Design review of a minibinder against HigB

A tryptophan on a strand of the mRNA interferase HigB, from Cytophagales, is the landmark of this site. Neighboring strands add tyrosine, leucine and isoleucine side chains, and lysines and arginines border them. The binder is a 73-residue minibinder that meets this surface with its second and third helices.

Target sequence: MNVISYATIREYYEAHATAKPYLIDWYKITRKAQWNSVQAIRQDFPKAEMVVDGKVVFNMKANDYRLVALVWFKAKRVYVLWIGTHAEYSKIEIKDL

Starting binder sequence: SAEAAKRRRGGLIKEVERTVAAGGTLPQVMEVMDEIMDTVYENLNPKQQEEQQVVAVQALKQAMKRMAEIAAQ

Predicted starting complex, target first:
Amino acid sequence: MNVISYATIREYYEAHATAKPYLIDWYKITRKAQWNSVQAIRQDFPKAEMVVDGKVVFNMKANDYRLVALVWFKAKRVYVLWIGTHAEYSKIEIKDL
Amino acid sequence: SAEAAKRRRGGLIKEVERTVAAGGTLPQVMEVMDEIMDTVYENLNPKQQEEQQVVAVQALKQAMKRMAEIAAQ
């Protein structure tokens, strides 16, 4: 998958060093993946959650971090919309991302 | 160079906004973004490609927000 944008990931882990190895692992897996369905996503990330409007929530470091992406299967693109902690995630409206 | 970057950002944002204003769907917005990105991307260095990707995410977020506002009317 083509991940858009790595800059969003880098900016987060430069400010949150503990998240870095988990975001890099997520990026490496996703870059190599050939997802054409939600089922394919869940083979790589079993705890991934499909939410409104094609958005997918990825959980990292046993729920410490969440990444919200819009997955465009046709173009093999993953748009990184938001990264944060579990606590921050409970305060946002995903429909507003 | 700086002016070219400004035009690329403005062009992407403007075309996405036009698609939403015309009643375009999220798939249609993403097709417009794909077409614009493919047209200019091959002529960009890695830093410029990353800058354009950041703008694409911003444009996408604004489009989804605008679509949600329209749907709530």
């Amino acid at each position: 998958m083509n991940v858009i944008s790595y800059a969003t990931i880098r900016e987060y882990y430069e400010a949150h060093a503990t998240a870095k190895p988990y975001l890099i692992d997520w990026y490496k897996i996703t870059r190599k993946a050939q997802w054409n369905s939600v089922q394919a996503i869940r083979q790589d990330f079993p705890k991934a959650e499909m939410v409104v409007d094609g958005k997918v929530v990825f959980n990292m470091k046993a729920n410490d971090y969440r990444l919200v992406a819009l997955v465009w299967f046709k173009a093999k693109r993953v748009y990184v919309l938001w990264i944060g902690t579990h606590a921050e995630y409970s305060k946002i409206e995903i429909k507003d991302l | 160079s700086a002016e070219a970057a400004k035009r690329r950002r403005g062009g992407l944002i403007k075309e996405v906004e036009r698609t939403v204003a015309a009643g375009g769907t999220l798939p249609q917005v993403m097709e417009v973004m794909d077409e614009i990105m493919d047209t200019v991307y091959e002529n960009l260095n890695p830093k410029q490609q990353e800058e354009q990707q950041v703008v694409a995410v911003q444009a996408l977020k604004q489009a989804m927000k605008r679509m949600a506002e329209i749907a709530a009317q």

All structures and effects on binding described here are computed, and none has been tested at the bench. Each mutant is made from the best design so far, the incumbent, and judged against it.

The first mutation is leucine 60 to methionine, on binder helix 3, where the leucine rests against target Leu70 and Tyr79. When introduced into this binder, it is predicted to impair binding. Met60 reaches the same partners, but binder Met30 loses target Tyr79, and binder Asp34 trades its hydrogen bond to target Trp72 for simple packing. The longer, unbranched side chain may shift how the neighboring helix sits.

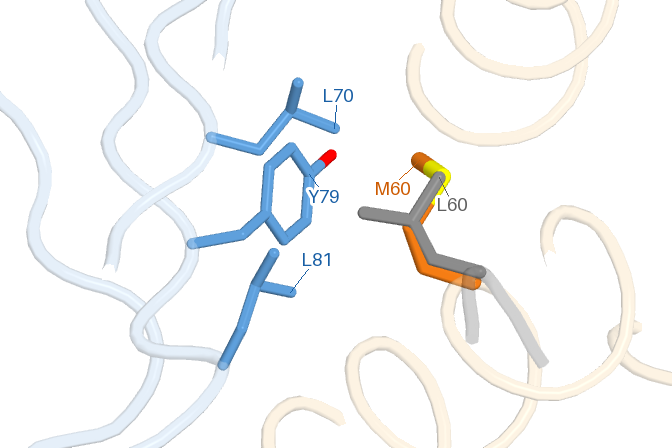
Leucine 60 to methionine, with the old side chain in gray, the new one in orange, and target Leu70, Tyr79 and Leu81 in blue. These views use one predicted model apiece and draw its polar contacts as dashes; the text counts only contacts that most of the models share.

Leucine 60 to glutamine alters the same contact with target Leu70 and Tyr79. On evaluation, this mutant is predicted to bind far more weakly than the incumbent. No reliable pose emerges. A polar amide probably pays a price for leaving water to lie on this hydrophobic patch, which would explain why it fares worse than methionine.

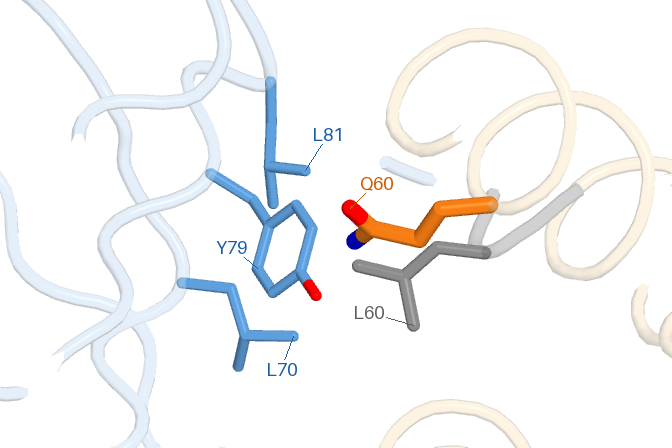
Leucine 60 to glutamine, beside target Leu70, Tyr79 and Leu81.

Aspartate 34 to asparagine changes a helix 2 residue that hydrogen bonds to target Trp72 and forms a salt bridge with target Arg77. The modeled result is essentially unaltered binding, and the mutation is not kept. Asn34 lies against both partners and hydrogen bonds to Arg77, so a neutral group of similar size seems able to stand in for the charge.

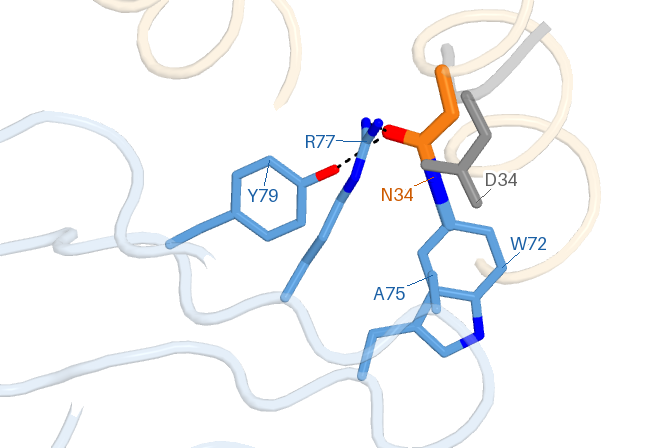
Aspartate 34 to asparagine, with target Trp72, Ala75, Arg77 and Tyr79.

Aspartate 34 to tryptophan replaces that same link to target Trp72 and Arg77. The computed call on binding is unfavorable. The mutant cannot be placed on the target with confidence, and a plausible reason is that the rigid indole needs more room than these large neighbors leave.

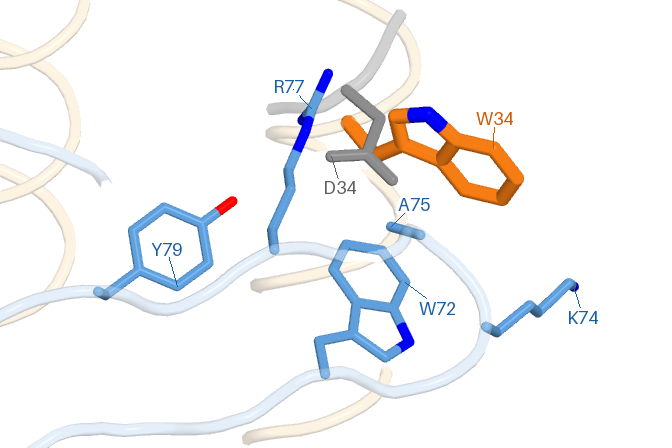
Aspartate 34 to tryptophan, with target Trp72, Lys74, Ala75, Arg77 and Tyr79.

Aspartate 38 to leucine lies a turn further along helix 2, where the aspartate also pairs with target Arg77. The predicted effect, judged against the incumbent, is about neutral, and the aspartate stays. Leu38 makes no lasting contact with the target, and binder Asp34 loses its hydrogen bond to target Trp72. The contacts do not explain why these losses cost so little.

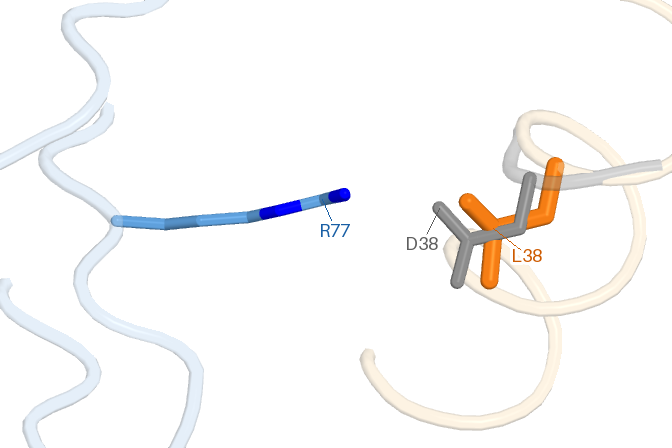
Aspartate 38 to leucine, near target Arg77.

Methionine 64 to glutamate changes a helix 3 residue that leans on target Lys55 and Leu81. In this binder, the mutation is expected to weaken binding. The modeled pose is uncertain. Glutamate could in principle pair with the lysine, but methionine's nonpolar contact with the leucine and the lysine's hydrocarbon stem is probably worth more.

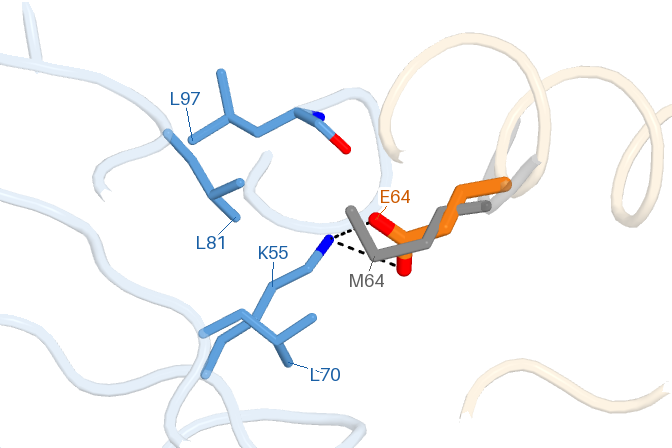
Methionine 64 to glutamate, among target Lys55, Leu70, Leu81 and Leu97.

Valine 54 to phenylalanine sits on helix 3, where the valine only grazes target Ser5 and Ala7. This mutant is computed to bind more weakly than the incumbent. Phe54 merely brushes target Ser5 and Thr8, so the ring finds no real packing along this fairly polar edge. Such light contacts leave the cause of the decline unclear.

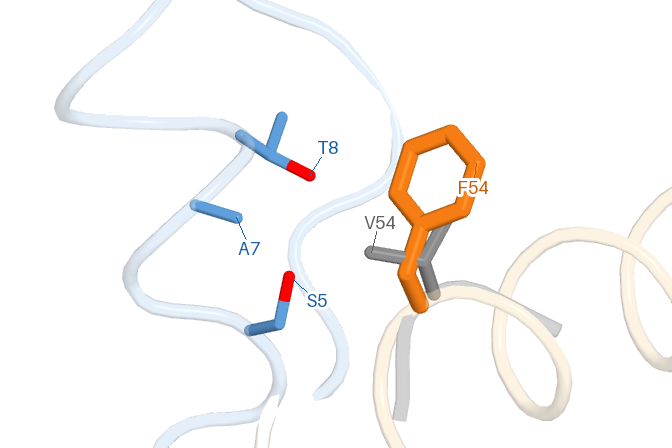
Valine 54 to phenylalanine, beside target Ser5, Ala7 and Thr8.

Glutamate 31 to phenylalanine replaces a helix 2 residue that lies along target Trp72 and Lys74 and forms a salt bridge with the lysine. The model's output is impaired binding. Phe31 hardly reaches Trp72, the Lys74 contact is gone, and binder Asp34 no longer hydrogen bonds to Trp72. The mutant appears to give up a charge pair without gaining aromatic stacking in return.

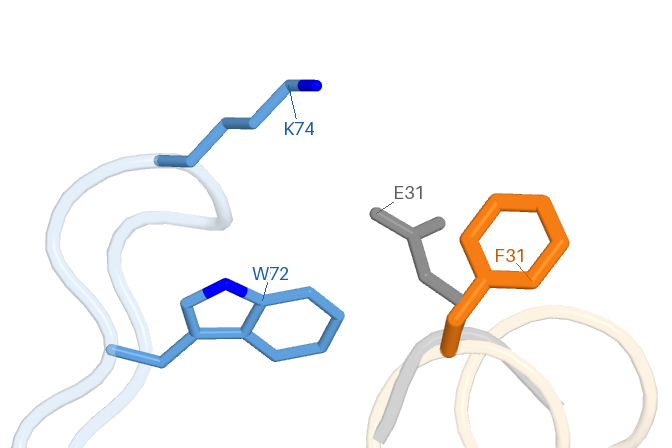
Glutamate 31 to phenylalanine, with target Trp72 and Lys74.

Glutamine 53 to threonine affects a helix 3 side chain that rests on target Ile4. Assessed for its effect on binding, the mutation is predicted to be unfavorable. There is no trustworthy pose to inspect. Threonine is shorter and branches next to the backbone, so it may both fall short of Ile4 and suit the helix less well.

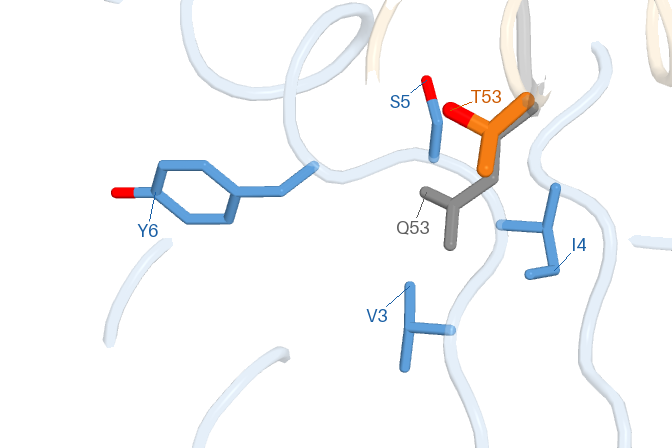
Glutamine 53 to threonine, alongside target Val3, Ile4, Ser5 and Tyr6.

Methionine 30 to proline changes the helix 2 residue that spans target Leu70, Trp72 and Tyr79. Against the incumbent, the predicted effect is a large reduction in binding. Modeling yields no dependable arrangement of the complex. Proline lacks both methionine's reach and the backbone hydrogen bond donor a helix needs, so it likely damages the contact and the helix together.

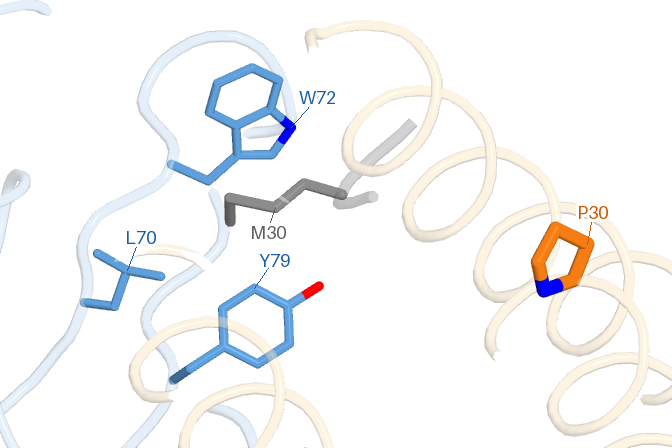
Methionine 30 to proline, with the mutant laid onto the earlier design's pose beside target Leu70, Trp72 and Tyr79.

Aspartate 34 to glutamate lengthens the acid that bonds to target Trp72 and Arg77. Introduced into this binder, it has no appreciable effect on predicted binding, so the starting design remains the incumbent. Glu34 touches both residues but makes neither the hydrogen bond nor the salt bridge. Together with the asparagine and tryptophan mutants, this suggests that a polar side chain of modest size matters more here than any particular bond.

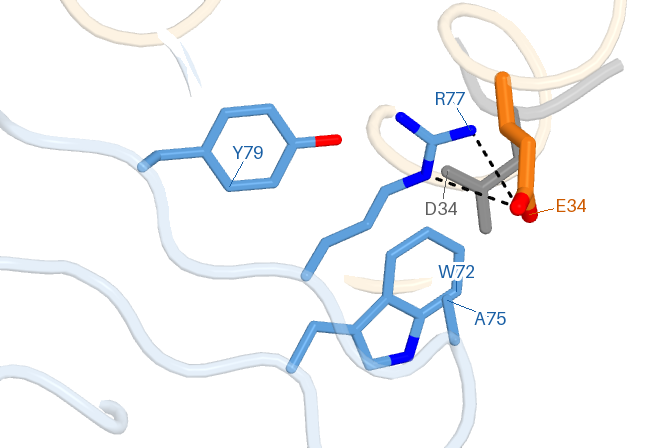
Aspartate 34 to glutamate, with target Trp72, Ala75, Arg77 and Tyr79.

Glutamine 53 to glutamate swaps the amide resting on target Ile4 for an acid. This mutant is predicted to bind far more strongly than the incumbent, and takes its place. Glu53 keeps Ile4 and adds target Ser5, while binder Leu26 comes into contact with target Asp53. Unlike threonine, glutamate preserves glutamine's length, and its carboxylate may suit the serine hydroxyl and the site's generally positive charge. The new contacts are modest, however, and probably explain only part of so large a gain.

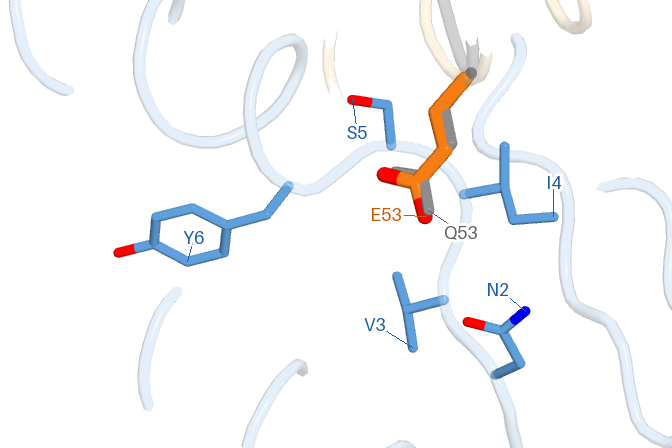
Glutamine 53 to glutamate, alongside target Asn2, Val3, Ile4, Ser5 and Tyr6.

Methionine 30 to valine, made with binder Glu53 in place, returns to the side chain lying across target Leu70, Trp72 and Tyr79. The modeled result is severely impaired binding. Val30 reaches only Trp72, and binder Leu60 also loses target Leu70. Valine is hydrophobic but apparently too short to cover the patch, a shortcoming it shares with proline.

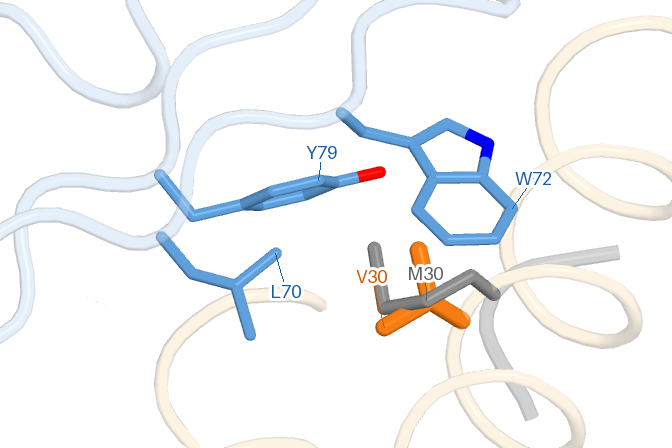
Methionine 30 to valine, with target Leu70, Trp72 and Tyr79.

Aspartate 38 to methionine replaces a salt bridge partner of target Arg77. The computed call is strongly unfavorable. Met38 only skims the arginine, and contacts fall away along helix 2: binder Leu26 leaves target Asp53, binder Met30 leaves target Tyr79, and binder Glu31 stops packing against target Lys74. Leucine was tolerated here in the starting design, so losing the charge is not a sufficient explanation. The Glu53 design may depend more on this salt bridge, but side chain and background both differ between the two mutants.

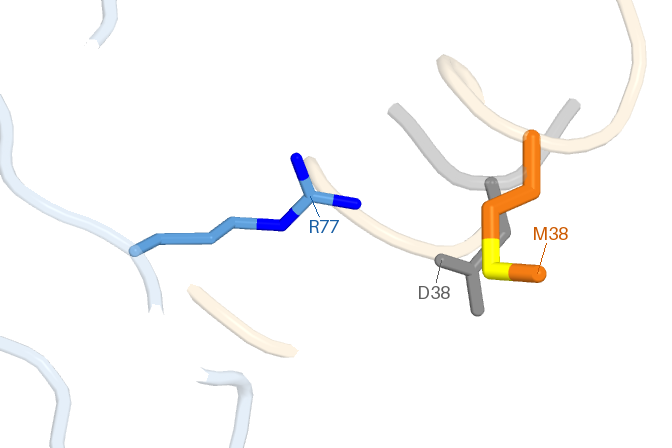
Aspartate 38 to methionine, near target Arg77.

Glutamate 31 to aspartate shortens a side chain that, in the incumbent, lies against target Lys74 and pairs with its charge. The predicted effect on binding is an improvement, and this mutant, carrying Asp31 and Glu53, becomes the incumbent. Asp31 retains the salt bridge without the packing. Binder Met37 now settles onto target Ile4, Arg77 and Tyr79, although binder Leu26 leaves target Leu70. The shorter acid may let helix 2 adjust so that Met37 can engage.

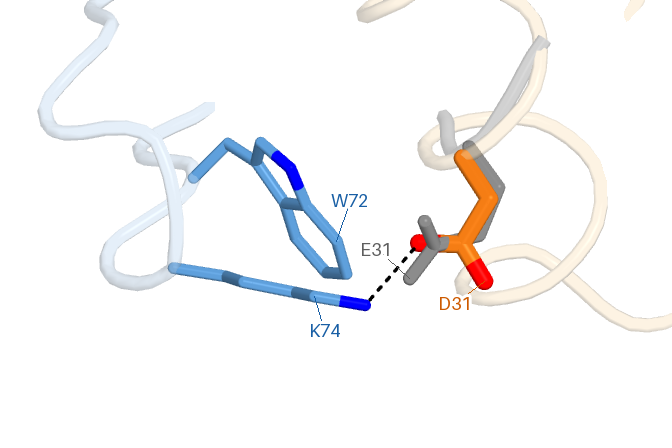
Glutamate 31 to aspartate, with target Trp72 and Lys74.

Aspartate 38 to arginine reverses the charge of a residue still paired with target Arg77. When introduced into this binder, it is predicted to impair binding greatly. Arg38 finds no stable partner. Binder Leu26 parts from target Asp53, binder Met37 parts from target Ile4, and the hydrogen bond from binder Asp34 to target Trp72 disappears. Repulsion between the arginines may add to the loss of the salt bridge, though the methionine mutant shows that a large drop here does not require it.

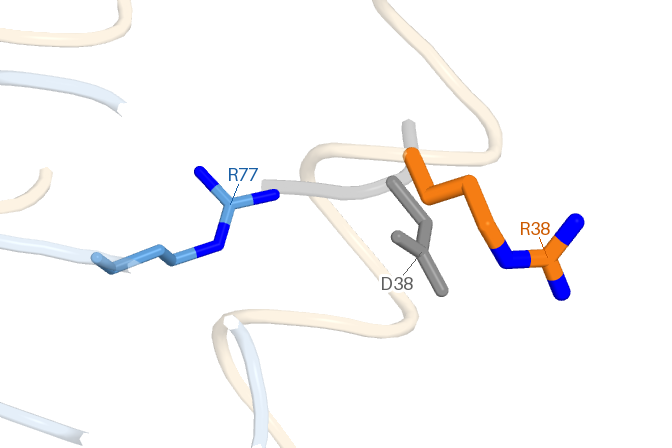
Aspartate 38 to arginine, near target Arg77.

Methionine 33 to tyrosine changes a helix 2 residue that sits against target Tyr79. On evaluation, this mutant is expected to bind more weakly than the incumbent. Tyr33 makes only glancing contact with target Arg77 and Tyr79. Binder Asp34 gains packing against target Trp72 and a backbone hydrogen bond to Arg77, but binder Met37 loses Tyr79 and binder Leu60 loses target Leu70. The stiff ring probably fits less well than flexible methionine and loosens the packing nearby.

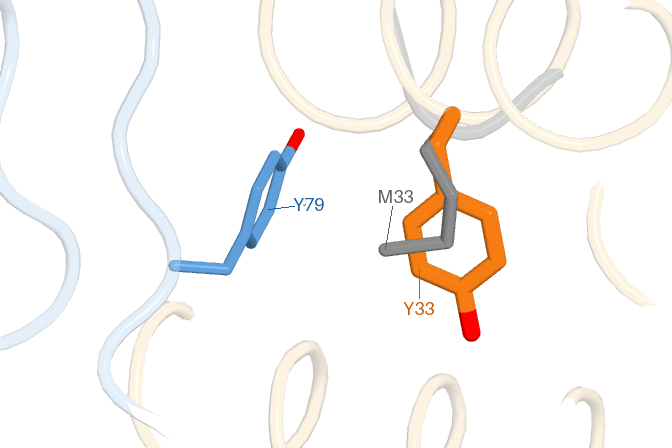
Methionine 33 to tyrosine, beside target Tyr79.

The best design overall carries glutamine 53 to glutamate and glutamate 31 to aspartate. It is predicted to bind far better than the starting design, and its interface is modeled with confidence. In that model, binder Glu53 hydrogen bonds to target Ser5, binder Tyr41 touches and hydrogen bonds to target Asn2, and binder Met64 also reaches target Leu97.

Final binder sequence: SAEAAKRRRGGLIKEVERTVAAGGTLPQVMDVMDEIMDTVYENLNPKQQEEQEVVAVQALKQAMKRMAEIAAQ

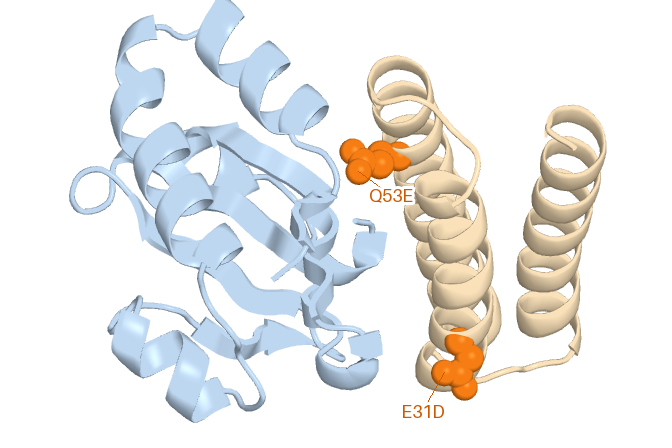
The whole final complex, with the target in pale blue, the binder in pale orange, and the side chains that differ from the start, Asp31 and Glu53, as orange spheres.

The predictions favor a binder that covers target Leu70, Trp72 and Tyr79 with well-fitted nonpolar side chains: methionine at binder positions 30 and 33 and leucine at 60, with methionine at 64 against target Lys55 and Leu81. Around this center they favor acids. Glutamate at binder position 53, facing target Ile4 and Ser5, gives the largest predicted gain, and aspartate is the best residue tried at 31, opposite target Lys74. Aspartate is the safest choice at 38, opposite target Arg77, while 34 accepts aspartate, asparagine or glutamate. Binder Leu26, Pro27, Met37, Tyr41, Glu50, Val57 and Lys61 also contact the target, but their preferences are unexplored.

On the binder, the predictions argue against proline or a short side chain at 30, a polar residue or even methionine at 60, an acid at 64 and threonine at 53. Methionine and arginine at 38 are both disfavored in designs carrying Glu53. Although the site itself is aromatic, every aromatic ring introduced, at 31, 33, 34 and 54, lowers predicted binding.